A methionine on one of the target's helices marks this site, where helical side chains meet a hydrophobic patch on neighbouring strands. The target is a bacterial DUF3303 domain-containing protein, and the binder is an antibody Fv.

Target sequence: MRFITTFKKTKECSFGSWLKLVDDLKPHMQKNGLKLIVATETEDGTRIYDIAEAETMEGITAFMSDPEVIRMRQEAGVDTDSQEVVSAVSEYHIFQN

Starting design: VH: QVQLQQSGPRLVRPSQTLSLTCAISGDSLYVFLLAWSWIRQSPSRGLEWLGRTGSKKGRKNDYAVSVKSRITVNPDTSRNQFTLQLNSVTPEDTALYYCARLFDWLKDRISYFDYWGQGTLVTVSS VL: QSALTQPASVSGSPGQSITISCTGTSSDIGRYNSVSWYQQHPDKAPKVLLYEVSQRLSGVSSRFSGSKSGNTASLTISGLQAEDQADYHCSSLASGNTWVFGGGTKLTVL

Computed backbone of the complex, before any changes:
Amino acid sequence: MRFITTFKKTKECSFGSWLKLVDDLKPHMQKNGLKLIVATETEDGTRIYDIAEAETMEGITAFMSDPEVIRMRQEAGVDTDSQEVVSAVSEYHIFQN
Amino acid sequence: QVQLQQSGPRLVRPSQTLSLTCAISGDSLYVFLLAWSWIRQSPSRGLEWLGRTGSKKGRKNDYAVSVKSRITVNPDTSRNQFTLQLNSVTPEDTALYYCARLFDWLKDRISYFDYWGQGTLVTVSS
Amino acid sequence: QSALTQPASVSGSPGQSITISCTGTSSDIGRYNSVSWYQQHPDKAPKVLLYEVSQRLSGVSSRFSGSKSGNTASLTISGLQAEDQADYHCSSLASGNTWVFGGGTKLTVL
Repeated sequence: MRFITTFKKTKECSFGSWLKLVDDLKPHMQKNGLKLIVATETEDGTRIYDIAEAETMEGITAFMSDPEVIRMRQEAGVDTDSQEVVSAVSEYHIFQN
Repeated sequence: QVQLQQSGPRLVRPSQTLSLTCAISGDSLYVFLLAWSWIRQSPSRGLEWLGRTGSKKGRKNDYAVSVKSRITVNPDTSRNQFTLQLNSVTPEDTALYYCARLFDWLKDRISYFDYWGQGTLVTVSS
Repeated sequence: QSALTQPASVSGSPGQSITISCTGTSSDIGRYNSVSWYQQHPDKAPKVLLYEVSQRLSGVSSRFSGSKSGNTASLTISGLQAEDQADYHCSSLASGNTWVFGGGTKLTVL
């Protein structure tokens, strides 16, 4: 299953800092059958959009409800209460130009 | 693991207020896109959704039209619980009451009740 | 909001397939793709089996399948087993950001 998701973050949480957070979260994502495919940041630095892939809905709920994951995201500057699902999606393509 | 533990009286007199509490335990319950709901079950009506909290900040409560004038659902983050208050009860409010977690992941498509309390049978009679 | 209509009971023999219908309106099942199905054994809380009409939760047997046409959703159980004997409830999002349930179907495995 694939979804376009989005959330807010502080401007002080640079995109690079957010990418480091994603690396730190990798064991938690792998445990729950989750991975990120692509991510981008809005020009004002306050929002991330990503394509996430999940093996199960239970993995999504376990990851999002995990107090350690919530703490890590919040400490990095993510507004966890702003999390949204924009759409379910089927295919993606990354152009190599 | 997430567990929902219910408490409250099992007998309520007509015209009184029915009050139930649902205590949440587990390591995963602070996420928006989750909501806390009350659902009741009777032989004549089957399962009936009564209402839900919003998540933290920014989501309002929603209530079933049939009880909207009498119902309040209150979250209490300090005690990790939420309550049902149903005013002016009648014998038609006799039912098995459940609290349940609503997972509302993708609006209008992915929305279901994934964790349920053990149920509380409430009788409304003189 | 409107209750969803389910048959009161259905029965089948081990190994057979059965289908439970759930009929709503254009304000619920006809409007949204949010049908979920719950299994309830005696003296137990309901347990979600399917969401989004046809999607199974992890650990739910592939013998359970769901579909929808117009205002009617269906749960099909193939290869019926004794453990499938339970009550089955459908649910849908309804207009006004509310949820509706069916009246429930008692499945007997003969």

Numbering is sequential along each chain and follows no antibody scheme. Each effect is judged from the interface in a predicted structure, so structures and outcomes alike are computed, not measured.

At the start, heavy Phe103, heavy Trp105 and light Tyr51 surround target Met57. CDR-H1 spans target Ser65, Gln83 and Glu84, while CDR-L2 meets target Thr56 and Glu58.

## Variant 1

Heavy R59E/W105F, in CDR-H2 and CDR-H3, is predicted to stabilize the complex and becomes the running best. The phenylalanine keeps the tryptophan's contacts with target Phe3, Met57, Ile60 and Val85, giving up Thr5, so a single ring appears sufficient for this hydrophobic patch. Hydrogen bonds form to target Thr61, Ser65 and Asp81, while some peripheral packing disappears. Heavy position 59 has no consistent contact in either form, but may still contribute.

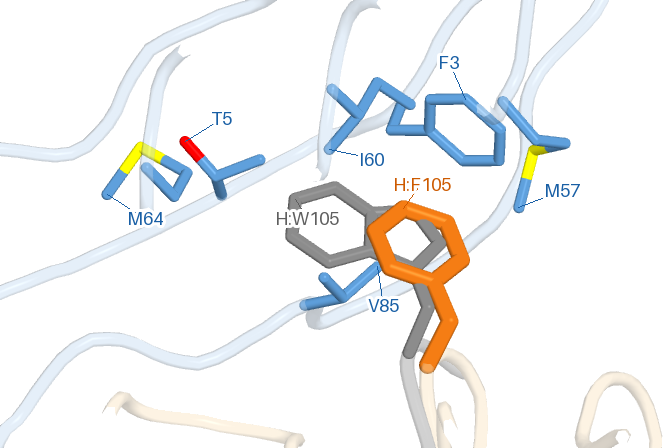
Heavy W105F, with the old side chain gray and the new one orange, among target Phe3, Met57, Ile60 and Val85 in blue. Throughout, dashed lines are the polar contacts of just the one model drawn; some don't hold up in repeat predictions, and the text doesn't count them.

## Variant 2

With heavy S28Y/L33P in CDR-H1 and light S34A in CDR-L1, computed binding goes up, and all three mutations are carried forward. Heavy Tyr28 lies against target Pro67 and Ile70, a nonpolar surface the serine did not engage. Neither heavy Pro33 nor light Ala34 holds a contact, and the hydrogen bonds to target Thr61 and Asp81 lapse. The added packing is a plausible cause, though not an isolated one.

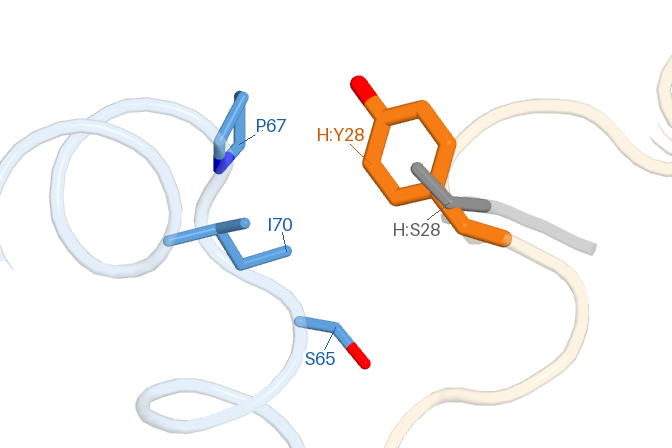
Heavy S28Y beside target Ser65, Pro67 and Ile70.

## Variant 3

Heavy F32N/L34Y, in CDR-H1, comes out behind in the prediction and is dropped. Heavy Phe32 rests on target Met64, Gln83, Glu84 and Val85, whereas the asparagine hydrogen-bonds to the target backbone at Thr80, Asp81 and Gln83. Heavy Tyr34 engages the helix more than the leucine did, but heavy Asp27 loses its bond to target Ser65. The new contacts may not repay the lost aromatic packing.

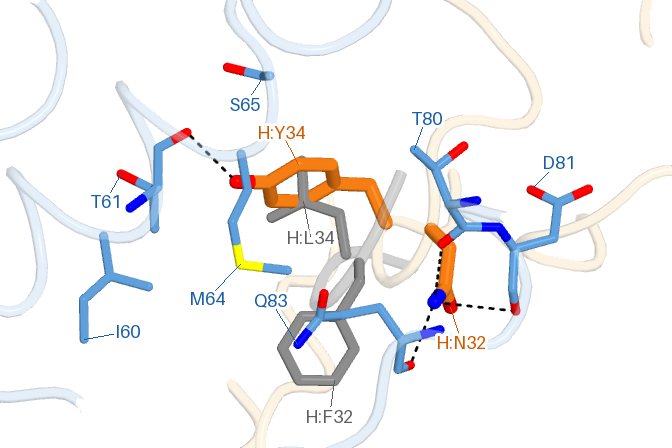
Heavy F32N/L34Y with target Thr61, Met64, Ser65, Thr80, Asp81 and Gln83.

## Variant 4

Heavy L34N/K57N (CDR-H1 and CDR-H2) with light Y51S (framework) is predicted to destabilize the complex greatly, so the running best stands. Both heavy positions only graze the target before and after. The clearest difference is that light Ser51 no longer covers target Met57 as the tyrosine ring did, which may account for part of the loss.

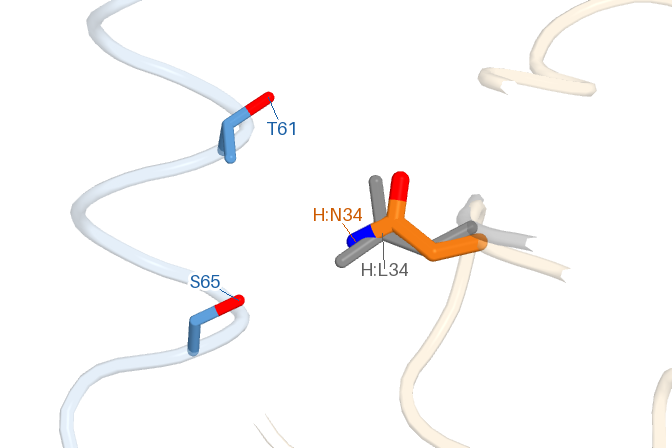
Heavy L34N near target Thr61 and Ser65.

## Variant 5

With heavy L34Y/K56Y, in CDR-H1 and CDR-H2, computed binding goes down sharply, and neither mutation is kept. In the running best, heavy Leu34 brushes target Thr61 and Ser65, and heavy Lys56 brushes target Asp81 and Glu84. The variant cannot be placed reliably on the target, so crowding by the two rings is only a guess.

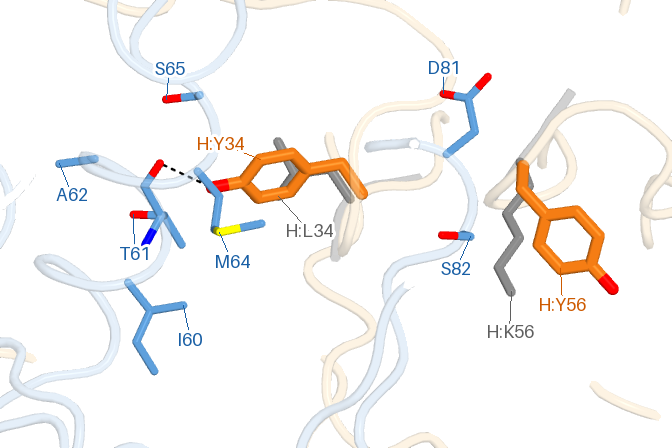
Heavy L34Y/K56Y with target Thr61, Met64, Ser65, Asp81 and Ser82.

## Variant 6

Heavy L34I with the reversion light A34S comes out behind in the prediction and is set aside. Heavy Ile34 still skims target Thr61, and light position 34 remains without a regular partner. Heavy Phe32 loses target Met64, while heavy Leu106 gains target Phe3. Branching close to the backbone could shift CDR-H1, but the contacts give no clear explanation.

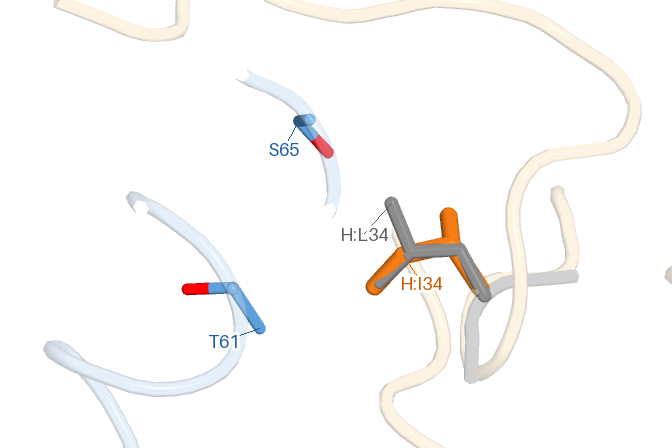
Heavy L34I near target Thr61 and Ser65.

## Variant 7

Heavy V31T/P33Y, in CDR-H1, is predicted to destabilize the complex substantially and is discarded. The more polar threonine retains little of the valine's packing on target Met64. Unlike the proline, heavy Tyr33 reaches target Gln83, Glu84 and Val85, hydrogen-bonding to the first, but heavy Phe32 loses the latter two. The neighbouring rings seem to compete for one surface.

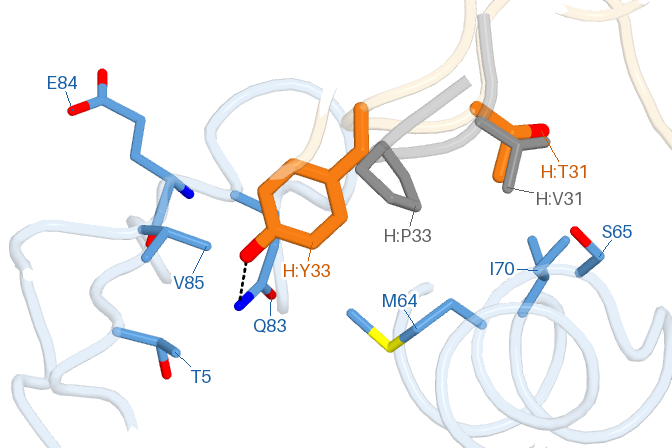
Heavy V31T/P33Y with target Met64, Gln83, Glu84 and Val85.

## Variant 8

Heavy D27E (CDR-H1) with light Y51V/S58Y (framework and CDR-L2) comes out far behind in the prediction, leaving the running best in place. Heavy Glu27 preserves the hydrogen bond to target Ser65, and light Val51 still touches target Met57. Light Tyr58, however, loses the serine's hydrogen bonding to target Glu58. That loss and the smaller side chain against the methionine are both possible causes.

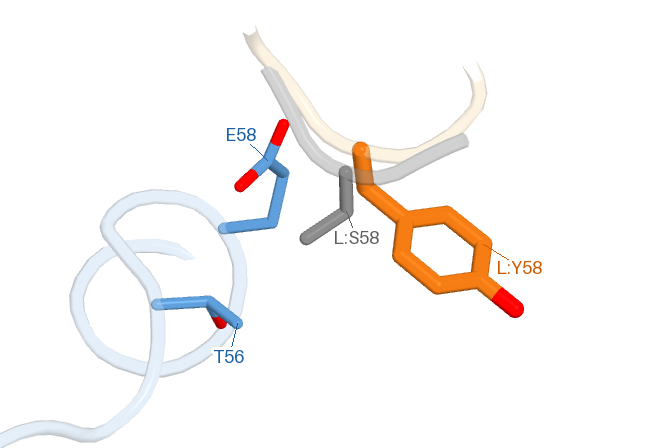
Light S58Y beside target Thr56 and Glu58.

## Variant 9

Heavy R109S (CDR-H3) with light L57I (CDR-L2) leaves computed binding about the same and is not adopted. The arginine's marginal contact with target Ala88 disappears, as does the leucine's with target Glu58. Light Ser58 also loses its backbone hydrogen bond to that glutamate, suggesting some tolerance at this edge.

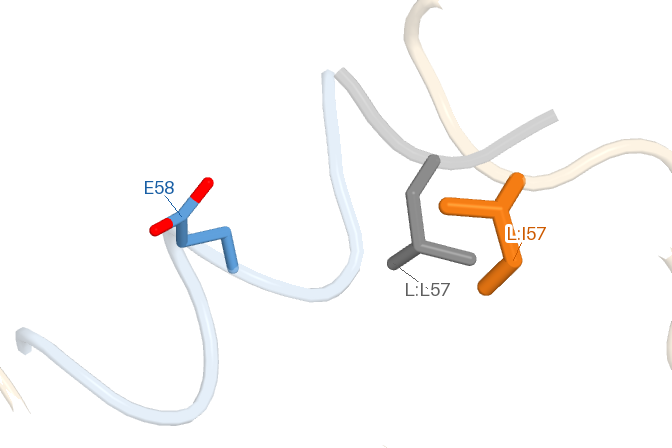
Light L57I near target Glu58.

## Variant 10

Heavy F105W/Y112V, in CDR-H3, with light S58N comes out level in the prediction, and the running best is retained. Heavy Trp105 covers target Phe3, Ile60 and Val85 as the phenylalanine does, and heavy Val112 meets target Met57 more fully than the tyrosine. Light Asn58 keeps the backbone hydrogen bond to target Glu58. Heavy Val31 and Phe32 leave target Met64, so gains and losses may cancel.

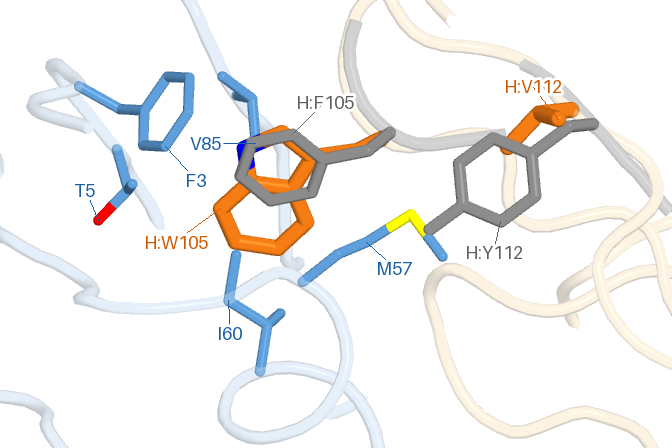
Heavy F105W/Y112V among target Phe3, Thr5, Met57, Ile60 and Val85.

## Variant 11

With heavy Y28V/P33A (CDR-H1) and light L93Y (CDR-L3), computed binding is essentially unchanged, and none is kept. Heavy Val28 gives up target Pro67 and hardly reaches Ile70, while the other two positions stay out of contact. Hydrogen bonds to target Thr61 and Asp81 return and may compensate. In this combination, the ring at heavy position 28 appears dispensable.

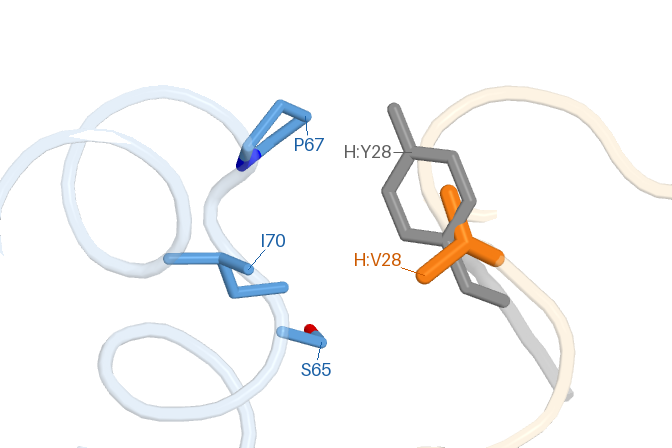
Heavy Y28V beside target Ser65, Pro67 and Ile70.

## Variant 12

Heavy F32Y/F105I is predicted neither to stabilize nor to destabilize the complex appreciably, so the running best stays. Heavy Tyr32 keeps target Gln83, Glu84 and Val85, losing Met64 but adding a hydrogen bond to the Val85 backbone. Heavy Ile105 preserves the contacts with target Phe3, Ile60 and Val85, suggesting that this patch needs hydrophobic bulk more than aromaticity.

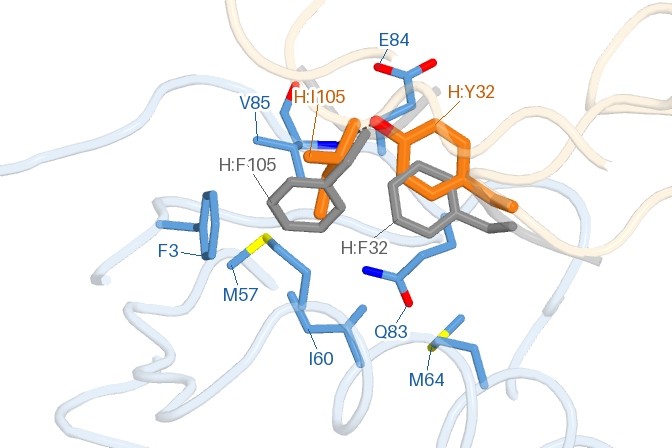
Heavy F32Y/F105I with target Phe3, Ile60, Met64, Gln83, Glu84 and Val85.

## Variant 13

Heavy P33G/R109S, in CDR-H1 and CDR-H3, comes out ahead in the prediction and becomes the running best. Neither new residue holds a contact, and the arginine's faint touch on target Ala88 is gone. Elsewhere, heavy Val31 gains target Ser65, heavy Lys56 bonds to the backbone of target Asp81, and heavy Phe105 regains target Met57. Glycine may let CDR-H1 settle better, since heavy R109S also appears in the neutral variant 9, but neither mutation is tested alone.

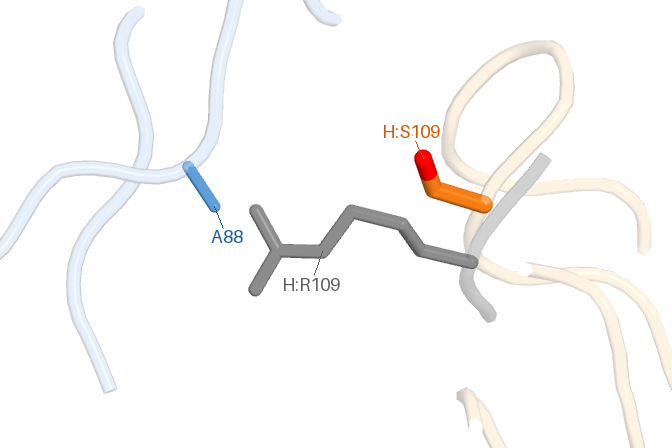
Heavy R109S near target Ala88.

## Variant 14

With heavy R101N/F105G, in CDR-H3, and light Y51H, computed binding goes down steeply, and the variant is rejected. In the running best, heavy Arg101 hydrogen-bonds to target Thr61, heavy Phe105 covers the hydrophobic patch, and light Tyr51 leans on target Met57. The variant's binding geometry is uncertain. Glycine would presumably leave the patch bare, though any of the mutations could contribute.

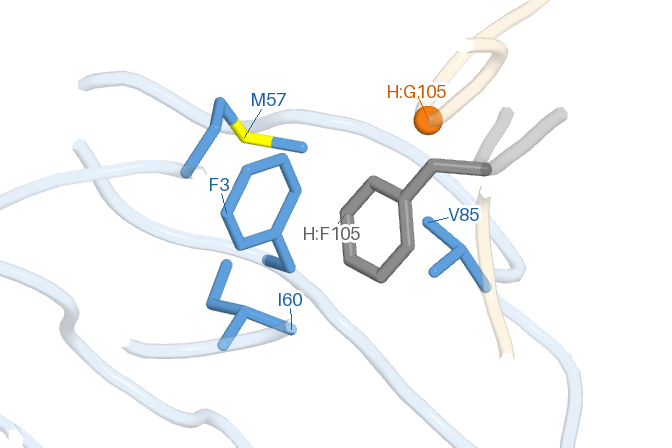
Heavy F105G among target Phe3, Met57, Ile60 and Val85.

## Variant 15

Heavy R101Y/F105T is predicted to destabilize the complex severely and is not carried forward. Again no dependable arrangement emerges, this time with light Tyr51 intact. Threonine may be too small and polar to replace phenylalanine on the hydrophobic patch, and tyrosine may not reproduce the arginine's bond to target Thr61. These effects cannot be separated.

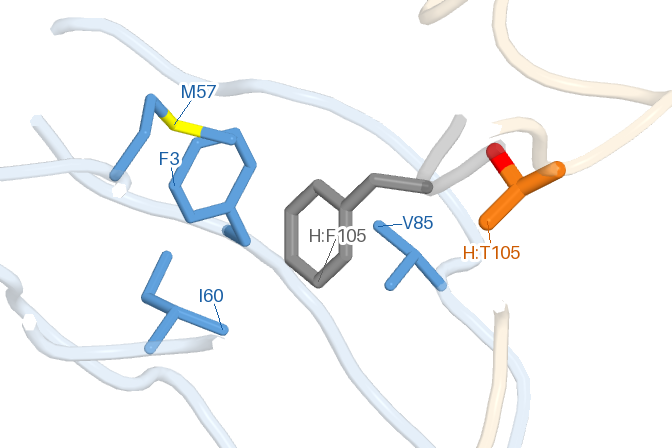
Heavy F105T laid onto the earlier design's pose, with target Phe3, Met57, Ile60 and Val85.

## Final design

Variant 13 is the overall best, carrying heavy S28Y/L33G/R59E/W105F/R109S and light S34A. It comes out far ahead of the start in the prediction, with a moderately confident modelled interface.

Final sequence: VH: QVQLQQSGPRLVRPSQTLSLTCAISGDYLYVFGLAWSWIRQSPSRGLEWLGRTGSKKGEKNDYAVSVKSRITVNPDTSRNQFTLQLNSVTPEDTALYYCARLFDFLKDSISYFDYWGQGTLVTVSS VL: QSALTQPASVSGSPGQSITISCTGTSSDIGRYNAVSWYQQHPDKAPKVLLYEVSQRLSGVSSRFSGSKSGNTASLTISGLQAEDQADYHCSSLASGNTWVFGGGTKLTVL

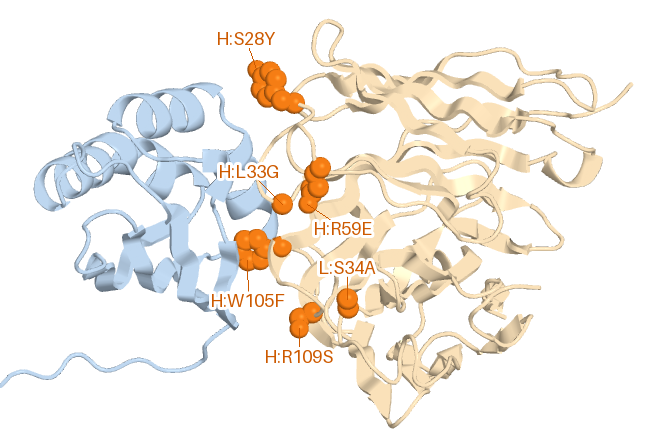
The whole final complex, with the target pale blue, the binder pale orange and side chains that differ from the start as orange spheres.

Because mutations always come in groups, preferences at single positions are inferences. The predictions favor a bulky hydrophobic residue at heavy position 105 against target Phe3, Ile60 and Val85, with phenylalanine, tryptophan and isoleucine all accommodated. Heavy Phe103 and light Tyr51 supply aromatic cover for target Met57. In CDR-H1, they favor nonpolar Val31 on target Met64, an aromatic residue at heavy 32 along target Gln83 to Val85, a small residue at heavy 33 and leucine at heavy 34. Around this core, heavy Asp27, Lys56 and Arg101 hydrogen-bond to target Ser65, Asp81 and Thr61, respectively, and a small polar residue at light 58 suits target Glu58.

The predictions disfavor combinations that put glycine or threonine at heavy 105 while replacing heavy Arg101, remove the ring at heavy 32, replace light Tyr51 or heavy Leu34, or place tyrosine at heavy 33 or light 58. Extra hydrogen bonds appear to be a poor trade when they displace existing nonpolar packing.